Student: Which surface does this nanobody cover on its target, the lysozyme inhibitor LprI-like N-terminal domain-containing protein from Acetobacter?

The target is: MVTKAFALTLVATLLTLPAYAYAQHMNDPNTPCRGVGPESKFTHCLYNAAQNADTHLQQTFQNIQGKIHGSDLENFQKMEKMWVLYKNSFCDAEYALYDGGSGGPSAHFACLEALTRHHEDELKTAYGRYLD

The starting binder is: EVQLLESGGGEVQPGGSLRLSCAASGFPFRTSNMSWYRQAPGKQREWVSTIIYTGSKEYAESVKGRFTISRDNAKNTLYLQMSSLRAEDTAVYYCAKLKLNYSVPNEEDYDYWGQGTLVTVKP

Predicted starting complex, target first:
Amino acid sequence: MVTKAFALTLVATLLTLPAYAYAQHMNDPNTPCRGVGPESKFTHCLYNAAQNADTHLQQTFQNIQGKIHGSDLENFQKMEKMWVLYKNSFCDAEYALYDGGSGGPSAHFACLEALTRHHEDELKTAYGRYLD
Amino acid sequence: EVQLLESGGGEVQPGGSLRLSCAASGFPFRTSNMSWYRQAPGKQREWVSTIIYTGSKEYAESVKGRFTISRDNAKNTLYLQMSSLRAEDTAVYYCAKLKLNYSVPNEEDYDYWGQGTLVTVKP
Repeated sequence: MVTKAFALTLVATLLTLPAYAYAQHMNDPNTPCRGVGPESKFTHCLYNAAQNADTHLQQTFQNIQGKIHGSDLENFQKMEKMWVLYKNSFCDAEYALYDGGSGGPSAHFACLEALTRHHEDELKTAYGRYLD
Repeated sequence: EVQLLESGGGEVQPGGSLRLSCAASGFPFRTSNMSWYRQAPGKQREWVSTIIYTGSKEYAESVKGRFTISRDNAKNTLYLQMSSLRAEDTAVYYCAKLKLNYSVPNEEDYDYWGQGTLVTVKP
């Protein structure tokens, strides 16, 4: 009786550990400022990126707002008000995870940038017909 | 709930000094840009000073060299040290939190305002 050795060809399915065990916004591959030098420069880069994202969002919001009317305008303005509250609450909560640690400011600005950029993408998806 | 509570106002002689405080709560103070404004009776609200999250500071020309803005992130407190006070410094002083989209300071660029503290410089 020939014992068939099952040659287990271990195709090493490389179980890549998540590059970031705590999947926070500053660790997202799409986060701006990746590779920027000392922590203080990284933080300031994210601060500027969050400001730029907000400026871009405000421009998109104003363009859409100028082209809709009546109840559609009221719904749009209500949605944006609620989103601002959500963004601030969410990013405050993410910031609090650092409990005053040195990574907190970067995490906060990265969160604000990411949520703002994602919201502008959602506006472009939902209201794209009002954007030339 | 966001709160900005000013204190330290009062009456002072010309040439005197006061330190204003603004206790902040309900938002991440350490990453916030903060300003002082003032309003004299019958006048428009006027920008006094701004400190950004890095500690970098800006002043209105009318107060440069006499006023110092500072922050204590451990206490979530904004300060305005005022010296060489003049009659024209008489006003209600407000602290305010800037929106993240910081630019040249305008009233519409602020998320939250305090209730104010009165500073009176005697004639």

Tutor: It covers a mostly helical face, mixing aromatic and polar side chains, and a neighbouring glycine-rich loop. All structures and outcomes here are computed, with nothing measured in an assay. Numbering is sequential along each chain, without an antibody scheme.

Student: In CDR1, binder Arg30 hydrogen-bonds to target Tyr95 and the Gly100 and Gly101 backbone, while binder Asn33 bonds to target Tyr47. Does Arg30Tyr/Asn33Met damage the interface?

Tutor: Yes, predicted binding suffers badly, so the start remains the incumbent, our best so far. No reliable pose emerges. Lost hydrogen bonds or awkward bulk could be responsible.

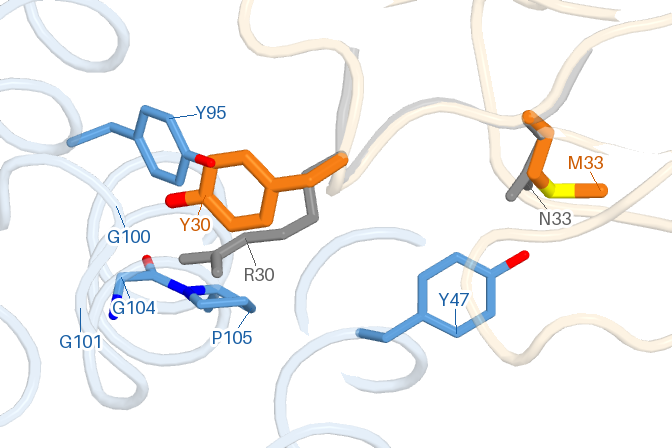
Arg30Tyr/Asn33Met overlaid on the incumbent's pose, with old side chains gray, new ones orange, and target residues including Tyr47 and Tyr95 blue. The close-ups each come from a single predicted structure, whose polar contacts are dashed; the text follows the consensus of the predictions, so the two can differ.

Student: In CDR2, binder Tyr53 lies against target Thr43, His44, Tyr47 and Phe109, hydrogen-bonding to His44. In CDR3, Tyr102 grazes target Tyr47 and Gln51. How does Tyr53Leu/Tyr102Val stack up?

Tutor: Far behind in predicted binding, with no dependable placement. I suspect the loss of the well-connected Tyr53, though the substitutions aren't separated.

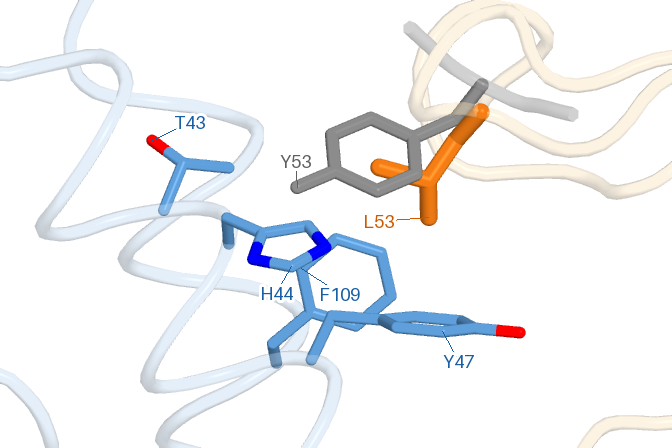
Tyr53Leu beside target Thr43, His44, Tyr47 and Phe109.

Student: Is Arg30Ser/Asn33Gly, replacing the partners of target Tyr95 and Tyr47, an upgrade?

Tutor: No, it's a predicted downgrade, and its pose is uncertain. Serine and glycine probably cannot span the original hydrogen bonds.

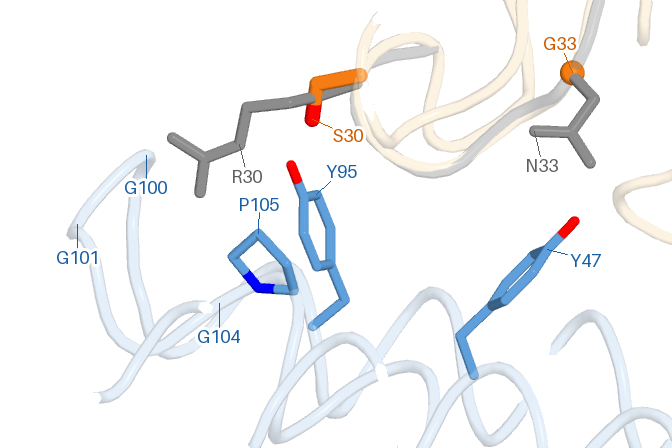
Arg30Ser/Asn33Gly overlaid on the incumbent's pose near target Tyr47 and Tyr95.

Student: I need something at least as good as the incumbent. Does Arg30Gln, changing the residue that reaches target Tyr95 and the glycine loop, clear that bar?

Tutor: Yes, it's predicted to surpass it and becomes the incumbent. Glutamine keeps the bond to target Tyr95 and contact with Pro105, but gives up the loop bonds. Those seem dispensable, though the contacts don't explain the gain.

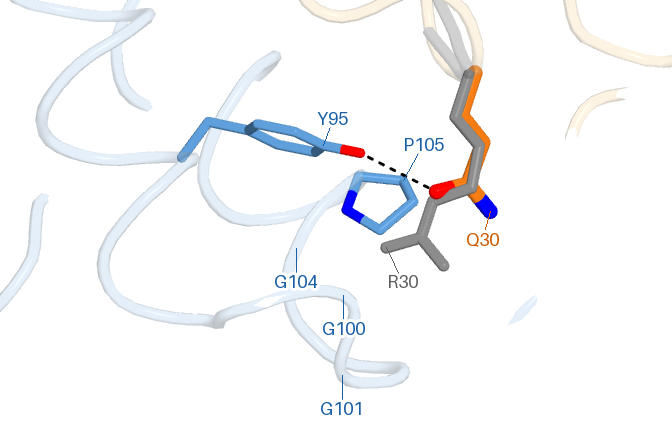
Arg30Gln with target Tyr95, Gly100, Gly101 and Pro105.

Student: In CDR3, binder Leu100 rests on target Tyr47 and Ala50, its backbone bonding to Gln51. What's your verdict on Leu100Glu?

Tutor: Unfavourable; computed binding goes down. The binder shifts, and glutamate only brushes target Gln51, Asn88, His108 and Leu112. A charge probably suits this largely nonpolar patch poorly.

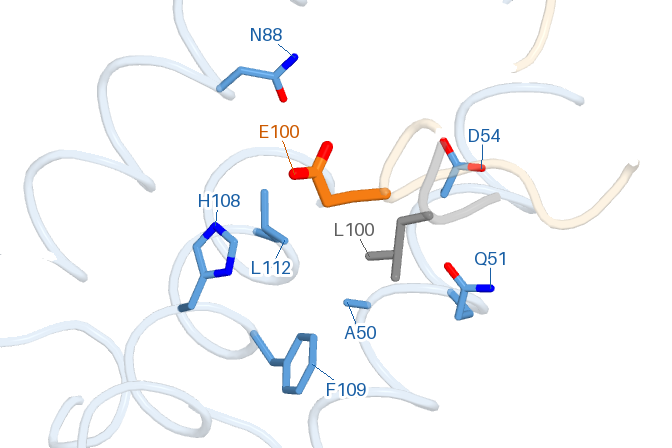
Leu100Glu with target Gln51, Asn88, His108 and Leu112.

Student: Binder Gln30 contacts target Tyr95 and Pro105, while binder Tyr102 skims target Tyr47. Does Gln30Arg/Tyr102Gly harm the interface?

Tutor: No, modelled binding benefits, and this mutant becomes the incumbent. Arginine regains its loop bonds, and glycine makes no lasting contact. Only Tyr102Gly now differs from the start, so it accounts for the advantage over that design. Perhaps it lets CDR3 settle more easily.

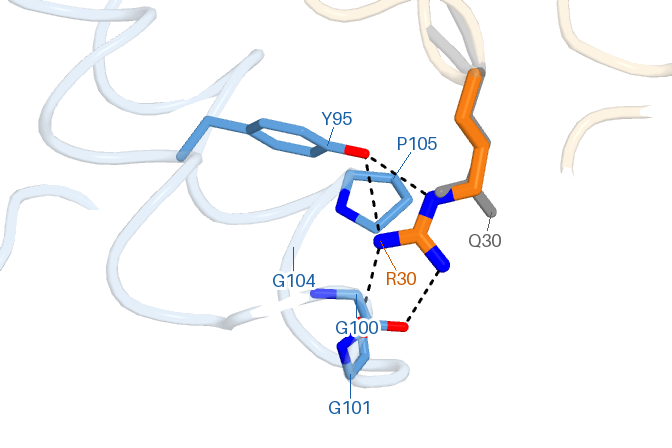
Gln30Arg with target Tyr95, Gly100, Gly101 and Pro105.

Student: Binder Pro28, in CDR1, sits against target Asp92, Tyr95 and His108, and binder Leu100 against target Tyr47, Ala50 and Gln51. How does Pro28Thr/Leu100Asp compare with the incumbent?

Tutor: Far behind it, by prediction. Threonine bonds to target Asp92, but aspartate contacts only target Leu112 and the pose moves. Binder Arg30 loses its bond to target Tyr95, and binder Asn101 its bond to target Thr55. Charge replacing leucine is again a plausible cause.

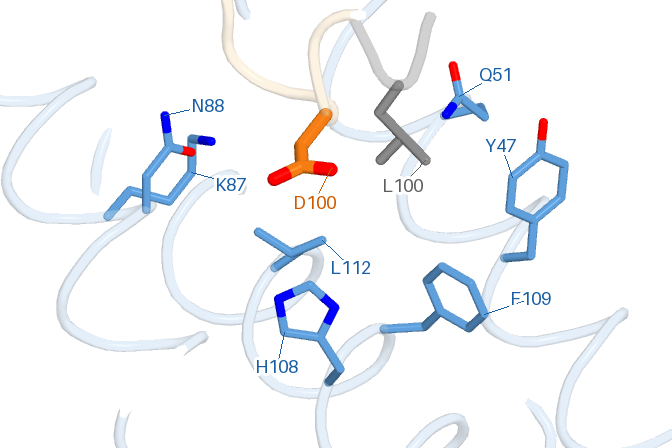
Leu100Asp with target Tyr47, Gln51, Phe109 and Leu112.

Student: Binder Asn101, in CDR3, touches target Gln51 and Asp54 and bonds to Thr55. Changing it along with that proline, is Pro28Thr/Asn101Phe an upgrade?

Tutor: No, it's a computed downgrade. Threonine again bonds to target Asp92, and phenylalanine meets target Ala50, Gln51, Asp54 and Leu112. The wider packing may not repay the lost hydrogen bond, but neither substitution is isolated.

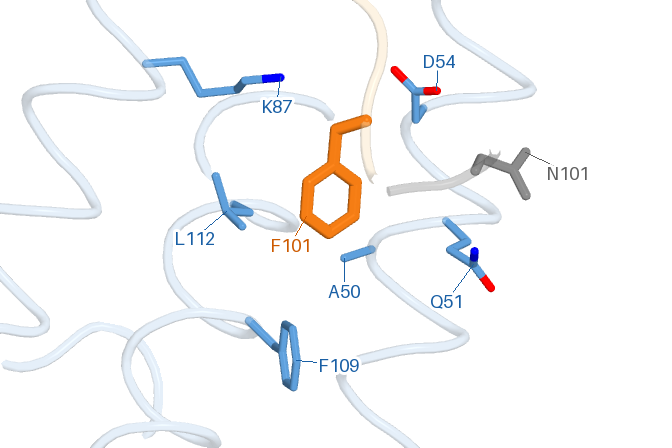
Asn101Phe near target Ala50, Gln51, Asp54 and Leu112, with the incumbent overlaid on the mutant's pose.

Student: Does Tyr53Arg, replacing the ring that meets target His44, Tyr47 and Phe109, at least match the incumbent?

Tutor: No, it's predicted to fall far short, with no trustworthy pose. A flexible, charged chain probably cannot replace a flat ring among these aromatics.

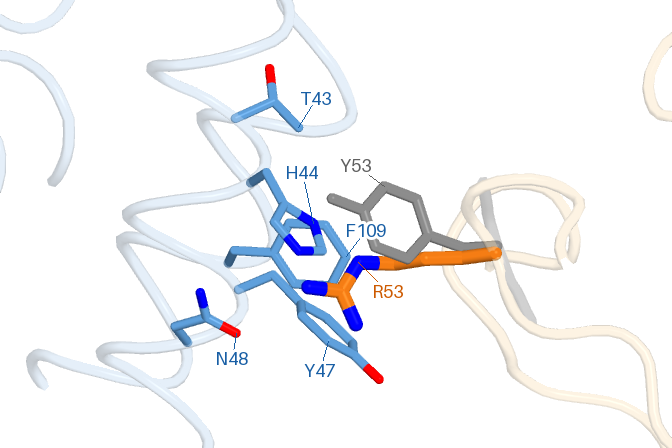
Tyr53Arg overlaid on the incumbent's pose near target His44, Tyr47 and Phe109.

Student: Binder Arg30 holds target Tyr95 and the loop, while binder Leu100 covers target Tyr47 and Ala50. What verdict does Arg30Asn/Leu100Asp get?

Tutor: Very unfavourable; expected binding drops sharply, and no clear arrangement emerges. Asparagine may be too short to reach target Tyr95, while aspartate again brings charge to a nonpolar patch.

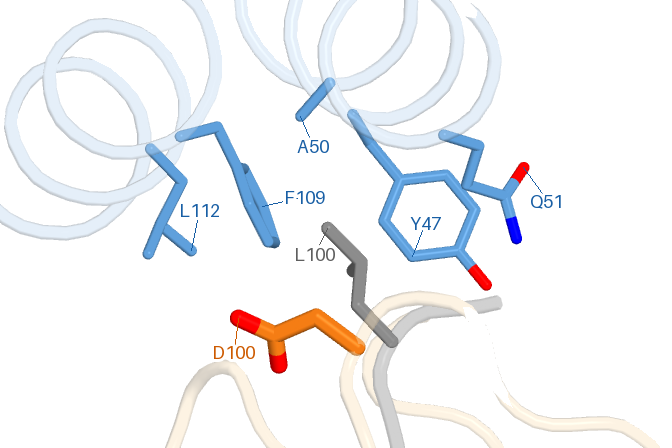
Leu100Asp overlaid on the incumbent's pose near target Tyr47, Ala50 and Gln51.

Student: Binder Thr31, in CDR1, nestles against target Pro105, His108 and Phe109, bonding to His108. Binder Tyr53 also meets that phenylalanine. Does Thr31Met/Tyr53Leu damage the interface?

Tutor: Yes, predicted binding suffers severely, and the mutant cannot be placed reliably. Methionine may crowd a snug site, and both substitutions remove hydrogen-bonding hydroxyls.

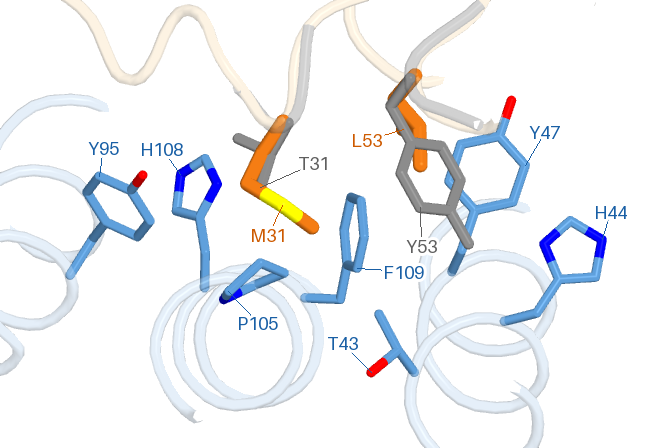
Thr31Met/Tyr53Leu overlaid on the incumbent's pose near target His44, His108 and Phe109.

Student: Binder Asn33 and Tyr53 both engage target Tyr47. Where does Asn33Ile/Tyr53Gln stand against the incumbent?

Tutor: Far behind in computed binding, with its pose unresolved. Removing both a hydrogen bond and ring packing from one target tyrosine may be too costly.

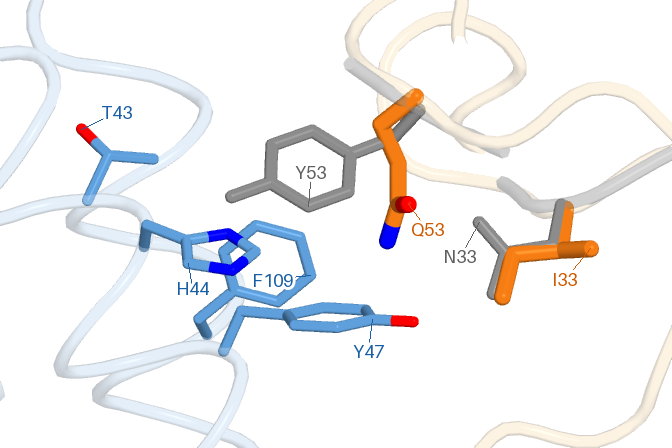
Asn33Ile/Tyr53Gln overlaid on the incumbent's pose near target His44 and Tyr47.

Student: Is Tyr53Ile alone, at that contact with target Thr43, His44, Tyr47 and Phe109, an upgrade?

Tutor: No, it's a modelled downgrade. Isoleucine keeps target Tyr47 and Phe109 but loses Thr43 and His44, while binder Thr54 now leans on target His44 and Tyr47. Nonpolar bulk apparently does only part of tyrosine's job.

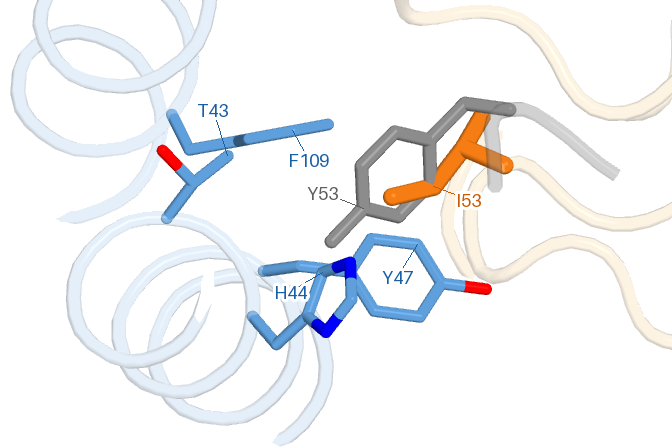
Tyr53Ile with target Thr43, His44, Tyr47 and Phe109.

Student: Binder Leu100 and Asn101 lie along the target helix from Tyr47 to Thr55. Does Leu100Val/Asn101Gln meet the incumbent's standard?

Tutor: No, its predicted binding falls short. Valine keeps the backbone bond to target Gln51 but touches Leu112 instead of Tyr47 and Ala50. Glutamine contacts target Asp54 without bonding to Thr55. Side-chain length seems to matter even when the chemistry is similar.

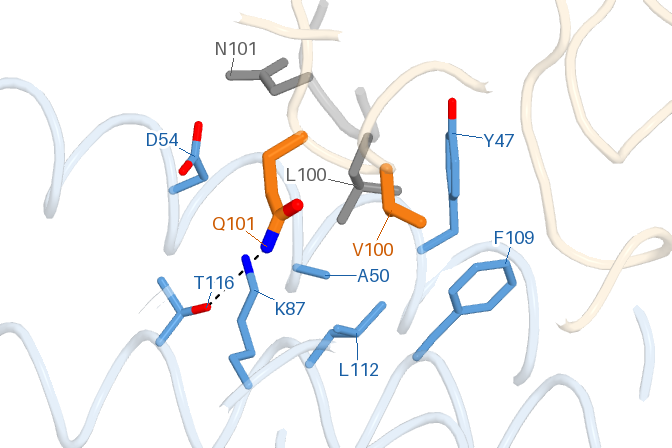
Leu100Val/Asn101Gln with target Tyr47, Ala50, Asp54 and Leu112.

Student: Binder Glu58, in CDR2, has no persistent target contact, whereas Leu100 rests on target Tyr47, Ala50 and Gln51. How do you judge Glu58Arg/Leu100Gly?

Tutor: Strongly unfavourable; computed binding falls steeply. The binder moves, arginine finds no steady partner, and glycine hardly reaches target Gln51. Losing leucine's packing is the likelier cause.

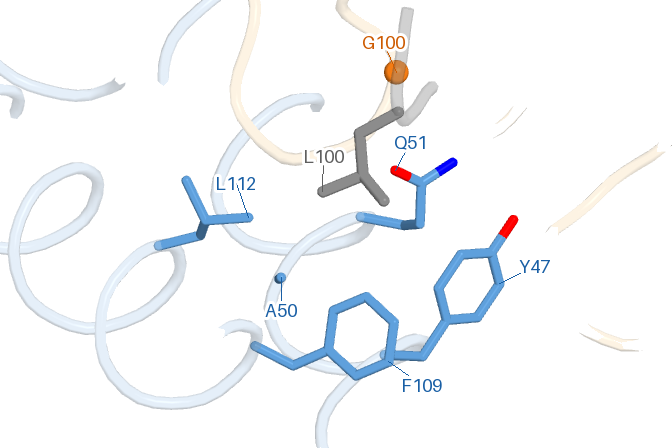
Leu100Gly with target Tyr47, Ala50 and Gln51.

Student: Binder Pro28 touches target Asp92, Tyr95 and His108, and binder Thr54, in CDR2, just grazes target His44. Does Pro28Thr/Thr54Asn hurt the interface?

Tutor: No, predicted binding benefits greatly, making this the incumbent. Binder Thr28 bonds to target Asp92 while retaining Tyr95 and His108, and binder Asn54 still only grazes target His44. Binder Asn33 gains packing against target Tyr47, and binder Asn101 a bond to target Gln58, though binder Arg30 stops packing against target Gly100. The new bonds may explain the gain, but Pro28Thr also appears in losing mutants, so the credit belongs to the pair.

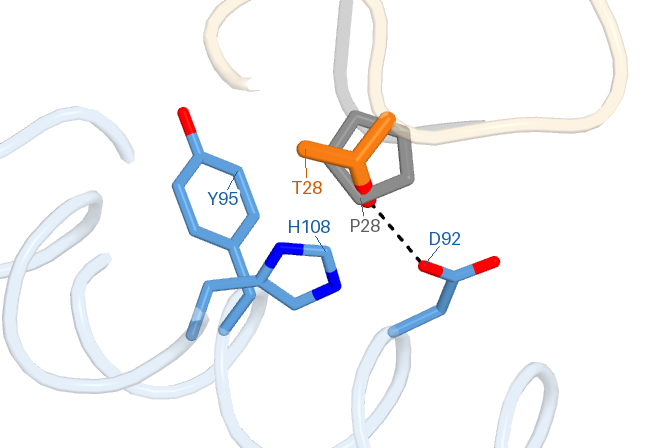
Pro28Thr with target Asp92, Tyr95 and His108.

Student: Which design is best overall?

Tutor: The one carrying Pro28Thr/Thr54Asn/Tyr102Gly, with a confidently modelled interface and predicted binding far better than the start's. Its sequence is: EVQLLESGGGEVQPGGSLRLSCAASGFTFRTSNMSWYRQAPGKQREWVSTIIYNGSKEYAESVKGRFTISRDNAKNTLYLQMSSLRAEDTAVYYCAKLKLNGSVPNEEDYDYWGQGTLVTVKP

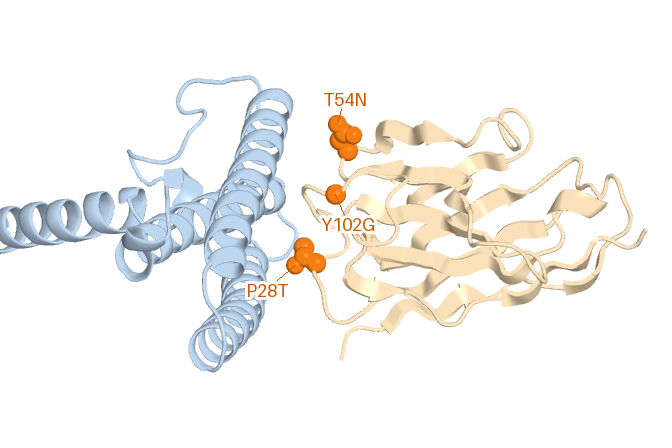
The final complex, target pale blue and binder pale orange, with side chains that differ from the start as orange spheres.

Student: So what does this target want from a binder?

Tutor: The predictions favour two anchors: binder Tyr53, offering a ring and hydroxyl to the target's His44 and Tyr47 region, and binder Leu100, offering nonpolar bulk beside target Ala50.

Around them, they favour polar side chains of suitable reach: arginine or glutamine at binder position 30 for target Tyr95, and threonine at 28, paired with asparagine at 54. Binder Thr31, Asn33 and Asn101 look worth keeping for their hydrogen bonds, although none is changed alone. At binder position 102, glycine is preferred to tyrosine. The clearest things to avoid are adding charge at either anchor and shrinking its side chain.